# Two helices on a lysine-rich groove: changing a minibinder one step at a time

The target is a HEPN domain-containing protein, and the site considered here mixes two kinds of surface. Greasy and aromatic side chains offer a place to bury nonpolar groups, but they are ringed by lysines and an arginine, whose positive charges call for acidic partners. A nearby loop also exposes backbone that can be hydrogen bonded. A binder has to satisfy all three without letting one spoil another.

Target sequence: MKRQHFLRKLYREGKIQIVEPSLQIQEAYRKKSESYLTSAKILLENKRLEETVSMAYYSMYYMVLALLFKTGIKCENHSGAMMLLEHLYGLDNCRIVAAKKDRIDKQYYVDFAITAEEVHDSIEEAEAFCADLYDFMERLHQGDISRLREEAVRLLDGPDE

The starting binder is a 63-residue minibinder whose two helices both face the target.

Starting design: SQEEKLRRYLRQLEAERDELEEMLEEAEENGSYTPEQVEAIEELLEMTKMQIAMVISVLREMQ

Predicted structure:
């Protein structure tokens, strides 16, 4: 119930929108996710560890946005997207929540040691997450999409209680 | 080389930017996209431009 209140707040604020799907835009989100993985690998090779962690996280985030757009949802809020992943699609969001936390921890806690090995693991985790999400997206049929869009309306457009 | 990898990646990003700009031109010319879809394309374009700037910055540091 508390998470449903947050999602409904985001919807009222226009941070989550029900939109018409577009295969071109969905593909653009997916390509952006792959681009972020490429960025992460290049930054790691150039020893830019903090930036690498961020790029690995963004690759995961943009793949979630691709899934959302496939079902006609546009989301501007990171926590909102993670909540939708769990509450709308029934998918585990622990990996992307952990990646978001890792990115934030590095930004604010400079003595939090980050090694090249840990950062390489972050890239592998992002690759695995994105592959799993892509496989899920490819299994959605039109009937699944219609059902998910109806459920999204119920989840987002209702009274706070 | 690392420079060659970065320059190939830069060309890929520039192609992505050009594709997104083309989509925005289509939206203006014939209304191919809803306003919410245009917002999504504009956001993707902004992120792509930021990535291009980052790669250019890294390339300059190599000189």
């Amino acid at each position: 119930m508390k998470r449903q209140h947050f999602l409904r707040k985001l919807y009222r604020e226009g941070k989550i929108q029900i939109v018409e799907p577009s295969l071109q835009i969905q593909e653009a989100y997916r390509k952006k996710s792959e681009s972020y993985l490429t960025s992460a690998k290049i930054l790691l090779e150039n020893k830019r560890l903090e930036e690498t962690v961020s790029m690995a996280y963004y690759s995961m985030y943009y793949m979630v946005l691709a899934l959302l757009f496939k079902t006609g949802i546009k989301c501007e809020n990171h926590s909102g997207a993670m909540m939708l992943l769990e509450h709308l699609y029934g998918l585990d969001n622990c990996r992307i929540v952990a990646a978001k936390k890792d990115r934030i921890d590095k930004q604010y806690y400079v003595d939090f040691a980050i090694t090249a090995e840990e950062v390489h693991d972050s890239i592998e985790e992002a690759e695995a997450f994105c592959a799993d999400l892509y496989d899920f997206m490819e299994r959605l049929h039109q009937g699944d999409i219609s059902r998910l869009r109806e459920e999204a309306v119920r989840l987002l457009d209702g009274p706070d209680e | 080389s690392q420079e060659e990898k970065l320059r190939r990646y830069l060309r890929q990003l520039e192609a992505e930017r050009d594709e997104l700009e083309e989509m925005l031109e289509e939206a203006e010319e014939n209304g191919s996209y809803t306003p919410e879809q245009v917002e999504a394309i504009e956001e993707l374009l902004e992120m792509t431009k930021m990535q291009i700037a980052m790669v250019i910055s890294v390339l300059r540091e190599m000189q």

In helix 1, the binder's Glu16 and Glu19 paired with the target's Lys32 and Lys31, while Tyr9 sat by Ser35, Thr38, Ser39 and Ile42. In helix 2, Leu44 packed among the target's Ala28, Tyr29, Lys32 and Tyr62, and Glu39 and Glu43 reached Lys74. Between the helices, Tyr33 met Gln24 and Ile25.

The structures were computed, and so was the verdict on whether each change helped or hurt binding; no experiment has checked either. Each candidate below was compared with the incumbent, the best design so far, and replaced it only if it was predicted to be better.

## Valine in place of Ile41, isoleucine in place of Met47

Both changes lay in helix 2. Ile41 packed against the target's Ile25, while Met47 sat near Tyr36 and Tyr62 without firm contact.

The candidate was a poorer predicted binder, so the starting design remained the incumbent. Val41 still met Ile25, and Ile47 packed against Tyr36. These contacts do not explain the result, and the two changes were not separated.

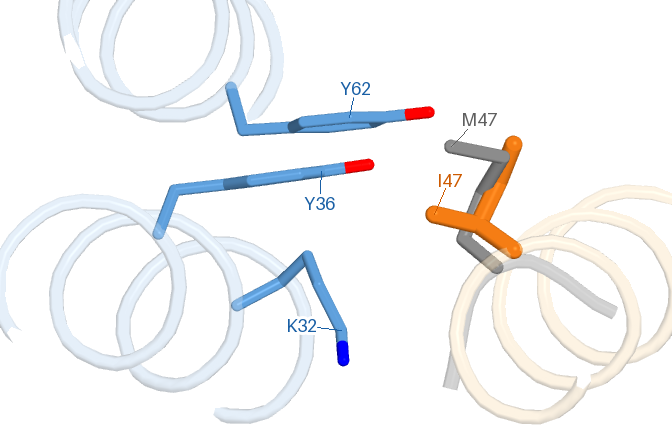
Close-up of isoleucine in place of Met47 with the target's Lys32, Tyr36 and Tyr62; the old side chain is gray, the new one orange and the target's residues blue. Each close-up shows one of several predicted models, with close polar atoms joined by dashes; the text follows the consensus of the predictions, so the two can differ.

## Valine in place of Ala40

Ala40, in the middle of helix 2, lay against the target's Tyr29, Phe69 and Lys74.

The candidate came out behind in the prediction, and the incumbent stayed. Val40 gained Ile25 but no longer met Phe69. Elsewhere, two salt bridges disappeared: the binder's Lys5 lost its pairing with the target's Glu45, and the binder's Glu43 lost its pairing with the target's Lys74. Valine's extra bulk may have been hard to fit here.

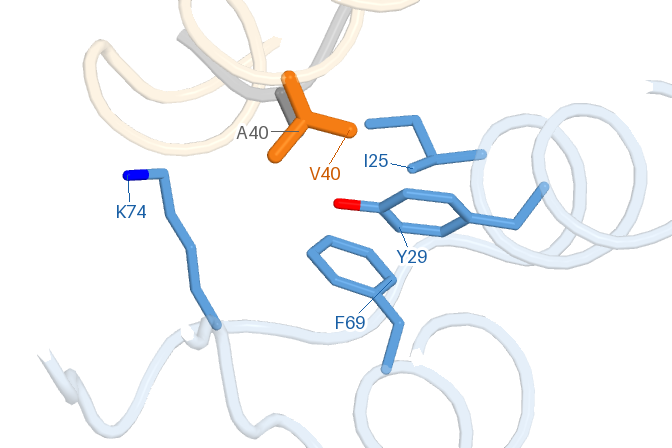
Close-up of valine in place of Ala40 with the target's Ile25, Tyr29, Phe69 and Lys74.

## Glutamine in place of Glu36, leucine in place of Gln51

Glu36, at the start of helix 2, packed against the target's Val19. Farther along, Gln51 hydrogen bonded to Lys32, Ser35 and Ser39 and lay against Tyr36.

This candidate outperformed the incumbent in silico and replaced it. Gln36 kept Val19. Leu51 gave up the hydrogen bonds and packed against Tyr36 and Met55. A nonpolar side chain may suit those two neighbors well enough to repay the loss, though the pair alone cannot show which change mattered.

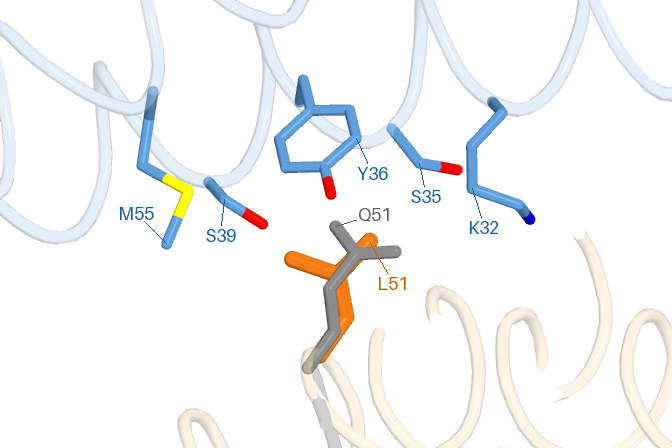
Close-up of leucine in place of Gln51 with the target's Lys32, Ser35, Tyr36, Ser39 and Met55.

## Valine in place of Ala40, beside Leu51

The same change was now made on the new incumbent, where Ala40 met the target's Phe69 and Lys74.

The model made this candidate much less likely to bind, and the incumbent held. Val40 touched Ile25, Tyr29 and Lys74 but not Phe69, and Glu43 again lost its salt bridge with Lys74. Crowding by the larger side chain remains a reasonable inference.

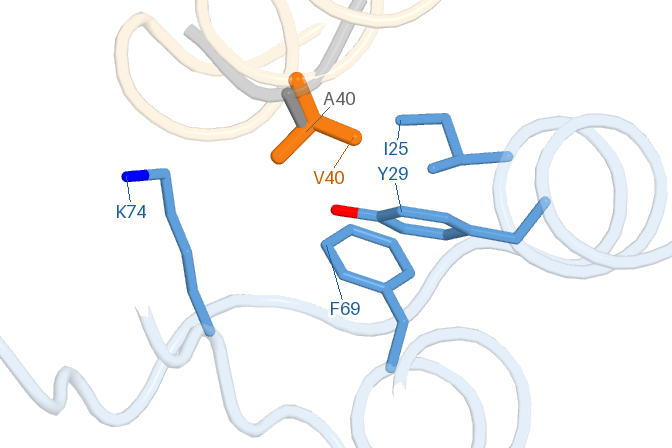
Close-up of valine in place of Ala40 with the target's Ile25, Tyr29, Phe69 and Lys74.

## Alanine in place of Gln37

The side chain of Gln37 hydrogen bonded to the backbone of the target's Glu20 and Pro21, and it packed against Ile25.

The candidate was a far poorer predicted binder and was set aside. The model could not place it reliably on the target, so there are no new contacts to read. Alanine cannot make the side-chain hydrogen bonds that glutamine made to the loop, which probably contributed.

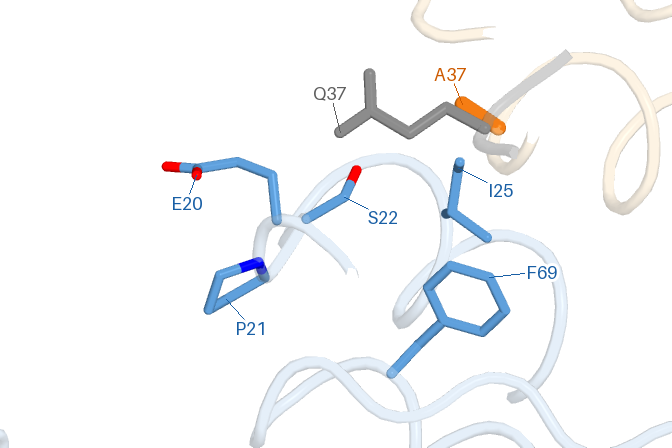
Close-up of alanine in place of Gln37 with the target's Glu20, Pro21, Ser22, Ile25 and Phe69.

## Phenylalanine in place of Gln36, isoleucine in place of Thr48

Gln36 lay against the target's Val19, and Thr48 hydrogen bonded to Lys32. Both replacements were larger and nonpolar.

The prediction put this candidate far behind, leaving the incumbent in place. Again no trustworthy placement emerged. Isoleucine cannot replace threonine's hydrogen bond, but the share of the damage due to each change is unknown.

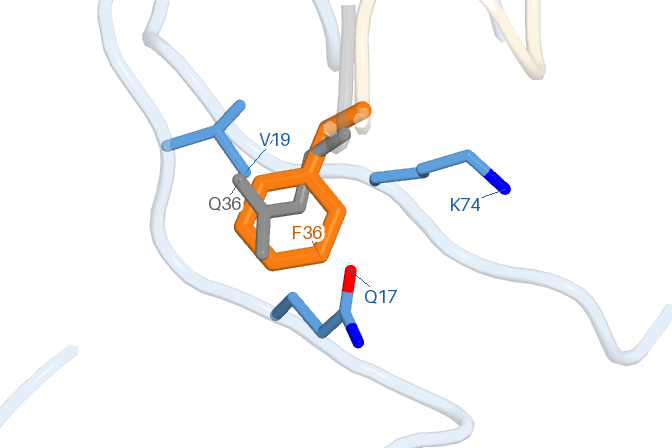
Close-up of phenylalanine in place of Gln36 with the target's Gln17, Val19 and Lys74.

## Leucine in place of Val58

Near the end of helix 2, Val58 approached the target's Leu43, Asn46 and Arg48 without settling firmly against any of them.

The candidate was a better predicted binder and became the incumbent. Leu58 sat close to Ile42, Leu43 and Arg48, still only loosely. Its greater nonpolar reach may help beside Ile42 and Leu43, although such light contacts are thin evidence.

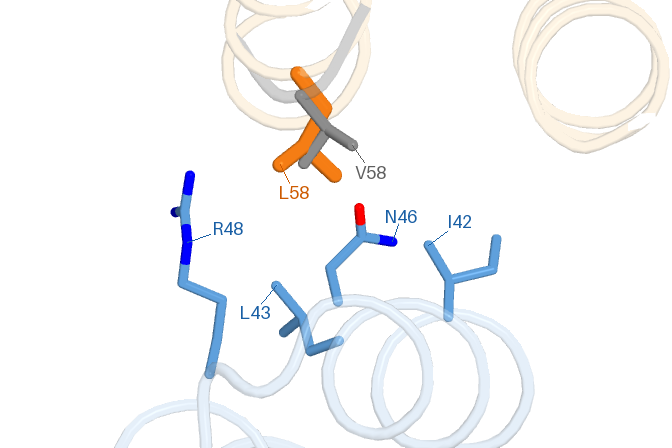
Close-up of leucine in place of Val58 with the target's Ile42, Leu43, Asn46 and Arg48.

## Valine in place of Tyr9, lysine in place of Gln36

The side chain of Tyr9 hydrogen bonded to Ser39 and to the backbone of Ser35 on the target, and packed against Thr38, Ser39 and Ile42. Gln36 still rested on Val19.

By the model, this candidate was far less likely to bind, and it was not carried forward. Its position on the target could not be predicted with confidence. Valine has no side-chain group to replace tyrosine's hydrogen bonds, a plausible part of the failure, but Lys36 may have contributed too.

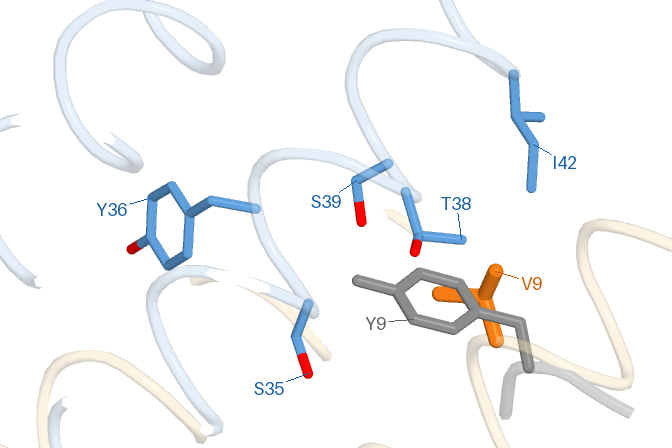
Close-up of valine in place of Tyr9 with the target's Ser35, Tyr36, Thr38, Ser39 and Ile42.

## Aspartate in place of Gln36

This change tested position 36 alone. Gln36 packed against the target's Val19, with Lys74 in the neighborhood.

The candidate underperformed badly in silico, and the incumbent stayed. Asp36 kept Val19 and formed a salt bridge with Lys74. Meanwhile Glu43 lost its own salt bridge with that lysine, and Gln37 lost its hydrogen bond to the backbone of Glu20. The new charge pair may simply have cost more than it brought.

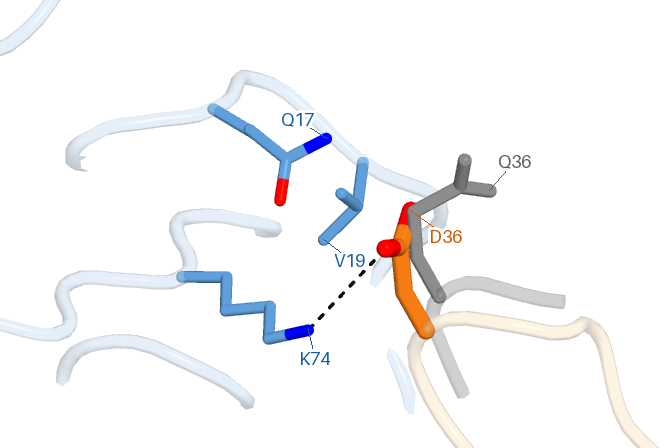
Close-up of aspartate in place of Gln36 with the target's Gln17, Val19 and Lys74.

## Alanine in place of Leu6

Leu6, in helix 1, packed against the target's Ile42.

The candidate came out ahead in the prediction and became the incumbent. Ala6 only came near Ile42, so a nonpolar contact was weakened while the predicted binding improved. The contacts offer no explanation.

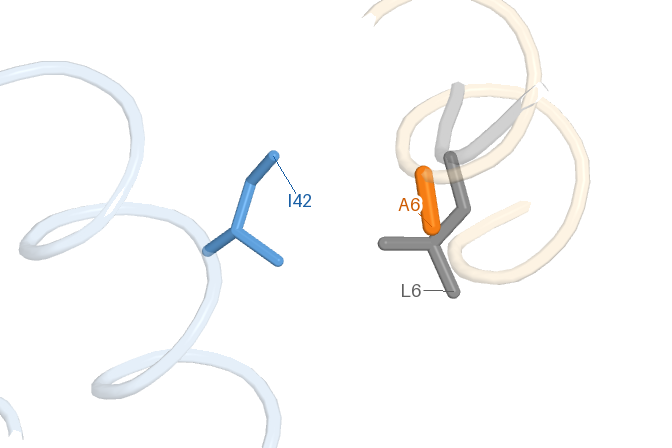
Close-up of alanine in place of Leu6 with the target's Ile42.

## Alanine in place of Tyr9, glutamate in place of Leu58

Tyr9 kept its hydrogen bonds to Ser39 and the backbone of Ser35 on the target, along with its packing around them. Leu58 now lay against Asn46.

This was a much poorer predicted binder, and the incumbent was retained. No dependable placement was found. Alanine, like valine before it, lacks tyrosine's hydrogen-bonding group, but the charge introduced at position 58 could also have done harm.

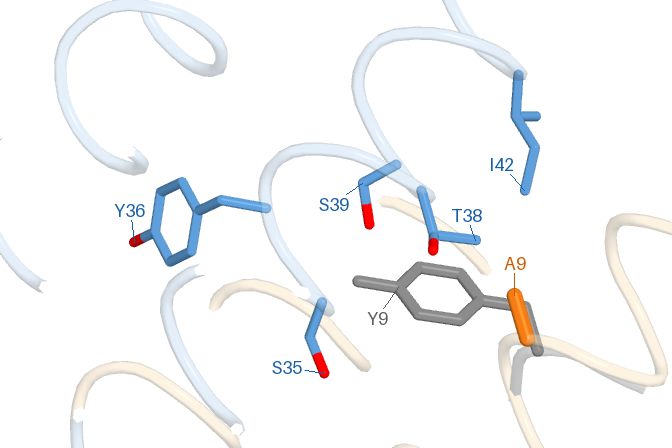
Close-up of alanine in place of Tyr9 with the target's Ser35, Tyr36, Thr38, Ser39 and Ile42.

## Valine in place of Ala40, beside Ala6 and Leu58

On the current incumbent, Ala40 touched the target's Tyr29 and Lys74.

The candidate was again less likely to bind, by the model, so Ala40 stayed. Val40 kept both contacts and added Ile25, while Glu39 lost its packing against Lys74. More contact did not mean a better prediction, which fits the idea that space is tight here.

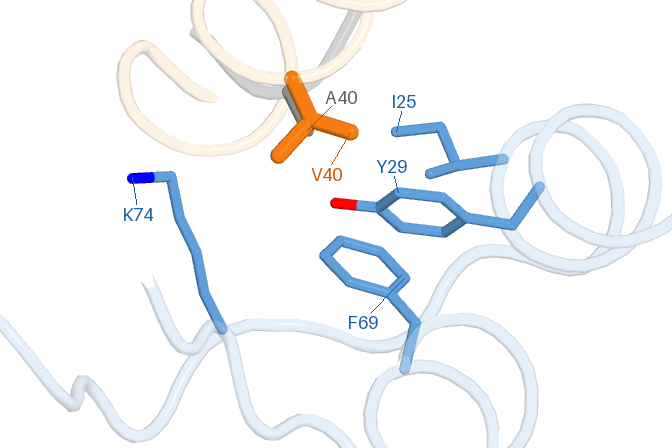
Close-up of valine in place of Ala40 with the target's Ile25, Tyr29, Phe69 and Lys74.

## Histidine in place of Tyr9, alanine in place of Met47

Tyr9 made the same hydrogen bonds as before and packed against the target's Ser35, Thr38, Ser39 and Ile42. Met47 hovered near Lys32, Tyr36 and Tyr62.

The candidate outperformed the incumbent in silico and took its place. His9 preserved both hydrogen bonds and most of the packing. Ala47 remained near the same residues, and Leu51 gained contact with Ser35. Histidine is also aromatic and polar, which may be why it was tolerated; the source of the gain was not isolated.

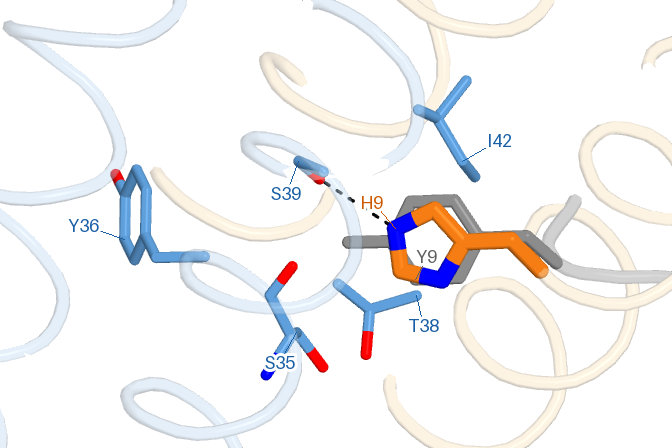
Close-up of histidine in place of Tyr9 with the target's Ser35, Tyr36, Thr38, Ser39 and Ile42.

## Lysine in place of Gln2, tryptophan in place of Tyr33

Gln2 hydrogen bonded to the backbone of the target's Glu45. Tyr33, in the loop, hydrogen bonded to Gln24 and packed against Ile25.

The prediction barely separated candidate from incumbent, and the incumbent was kept. Lys2 retained the backbone hydrogen bond. Trp33 lost the one to Gln24 but packed against both Gln24 and Ile25, so its larger aromatic surface may have offset the loss.

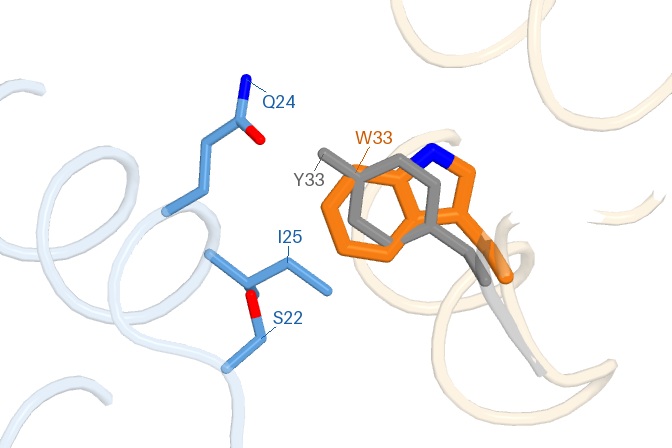
Close-up of tryptophan in place of Tyr33 with the target's Ser22, Gln24 and Ile25.

## Isoleucine in place of Glu43, arginine in place of Ala47

Glu43 formed a salt bridge with the target's Lys74, though it also lay near the like-charged Glu76. Ala47 sat close to Lys32, Tyr36 and Tyr62.

The candidate was a poorer predicted binder, and both original residues stayed. Ile43 came near Tyr62 and Glu76 without firm contact, while Arg47 hydrogen bonded to Tyr62. Losing the charge pair with Lys74 is a likely cost, but the effects of the two changes cannot be divided.

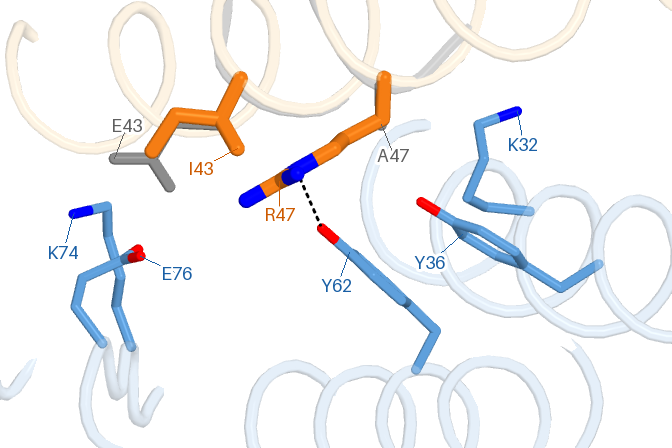
Close-up of arginine in place of Ala47 and isoleucine in place of Glu43 with the target's Lys32, Tyr36, Tyr62, Lys74 and Glu76.

## Glutamine in place of Ala6, serine in place of Gln36

Ala6 lay near the target's Ile42, and Gln36 packed against Val19.

The candidate matched the incumbent closely in the prediction and did not replace it. Gln6 packed against Ile42; Ser36 kept Val19 and added a hydrogen bond to Gln17. These extra contacts brought no clear predicted benefit.

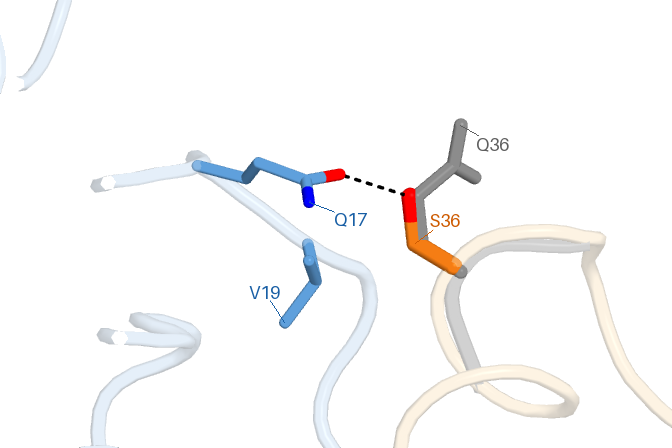
Close-up of serine in place of Gln36 with the target's Gln17 and Val19.

## Glutamate in place of Gln36

This change restored the starting residue at position 36 while leaving the rest of the incumbent alone. Gln36 was in contact with the target's Val19.

Predicted binding was about the same, and Gln36 stayed. Glu36 also met Val19. Since the swap hardly mattered here, Leu51 may have supplied more of the gain when the two arrived together, though the surrounding design had since changed.

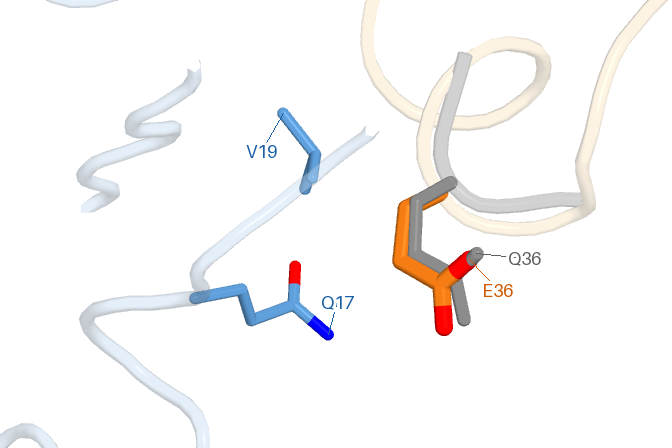
Close-up of glutamate in place of Gln36 with the target's Gln17 and Val19.

## Isoleucine in place of Glu16, glutamine in place of Met54

Glu16 formed a salt bridge with the target's Lys32 and a hydrogen bond to Ser35. Met54 packed against Ser39 and Leu43.

The candidate fell behind the incumbent in the prediction and was dropped. Ile16 merely sat near Lys31, Lys32 and Ser35, and Gln54 had only a loose approach to Met55. An uncharged residue cannot pair with Lys32, a probable cost, but the loss of Met54's packing came with it.

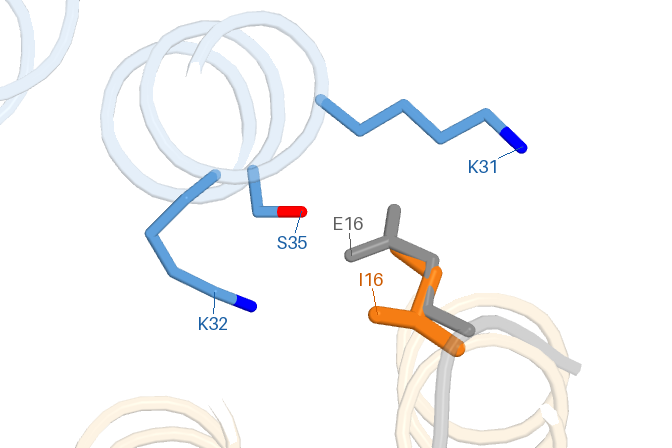
Close-up of isoleucine in place of Glu16 with the target's Lys31, Lys32 and Ser35.

## Glutamate in place of Gln37, glutamate in place of Ile41

Gln37 hydrogen bonded to the backbone of the target's Glu20 and Pro21 and packed against Ile25 and Phe69. Ile41 also packed against Ile25.

The candidate was a far poorer predicted binder, and the incumbent stood. Both glutamates touched Ile25, but the backbone hydrogen bonds and the Phe69 contact were gone. Tyr33 lost Ile25, and Glu43 lost its salt bridge with Lys74. Placing two negative charges beside nonpolar Ile25 was probably unfavorable.

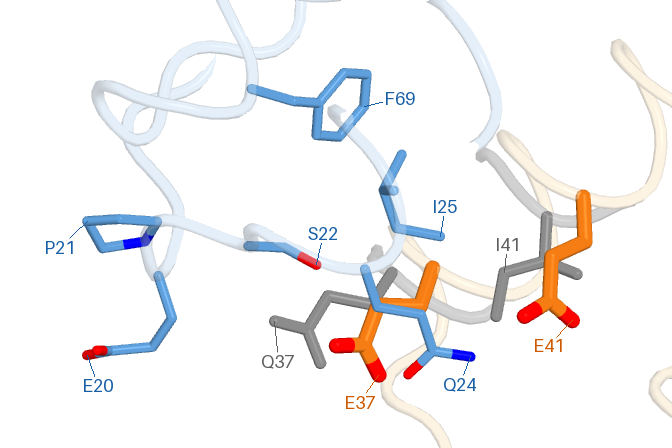
Close-up of glutamate in place of Gln37 and glutamate in place of Ile41 with the target's Glu20, Pro21, Ser22, Gln24, Ile25 and Phe69.

## The best design

The overall best was the candidate that introduced His9 and Ala47. It also carried Ala6, Gln36, Leu51 and Leu58, and it was a far better predicted binder than the starting design.

Final design: SQEEKARRHLRQLEAERDELEEMLEEAEENGSYTPQQVEAIEELLEATKMLIAMVISLLREMQ

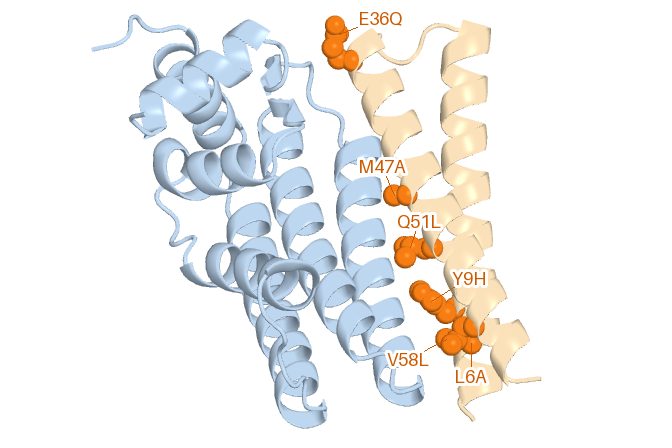
The whole final complex, with the target in pale blue, the binder in pale orange and the side chains that differ from the start as orange spheres.

## What this target wants from a binder

The predictions favor a glutamine at binder position 37, where its side chain can hydrogen bond to the backbone of the target's Glu20 and Pro21. Alanine alone fared badly there, as did glutamate when paired with Glu41. Position 40 should stay small: valine lost on three different backgrounds, even when it added contacts.

Position 9 appears to need a side chain that is both aromatic and able to hydrogen bond near Ser35 and Ser39. Tyrosine and histidine met that need, while valine and alanine appeared only in failed pairs. Nonpolar leucine is favored at 58 over valine, and probably at 51 beside Tyr36 and Met55, though it arrived there with Gln36.

Acidic residues at 16 and 43 suit the target's Lys32 and Lys74; replacing either with isoleucine accompanied a loss, each time alongside a second change. More acid is not automatically better. At position 36, glutamine and glutamate were nearly equivalent, but aspartate was much worse despite its new salt bridge.

Some positions look more forgiving. Alanine beat leucine at 6 in the prediction, and tryptophan at 33 was tolerated together with Lys2. What the predictions warn against is bulk at 40, loss of the hydrogen bonds made from 37, and contacts gained at the expense of those already working.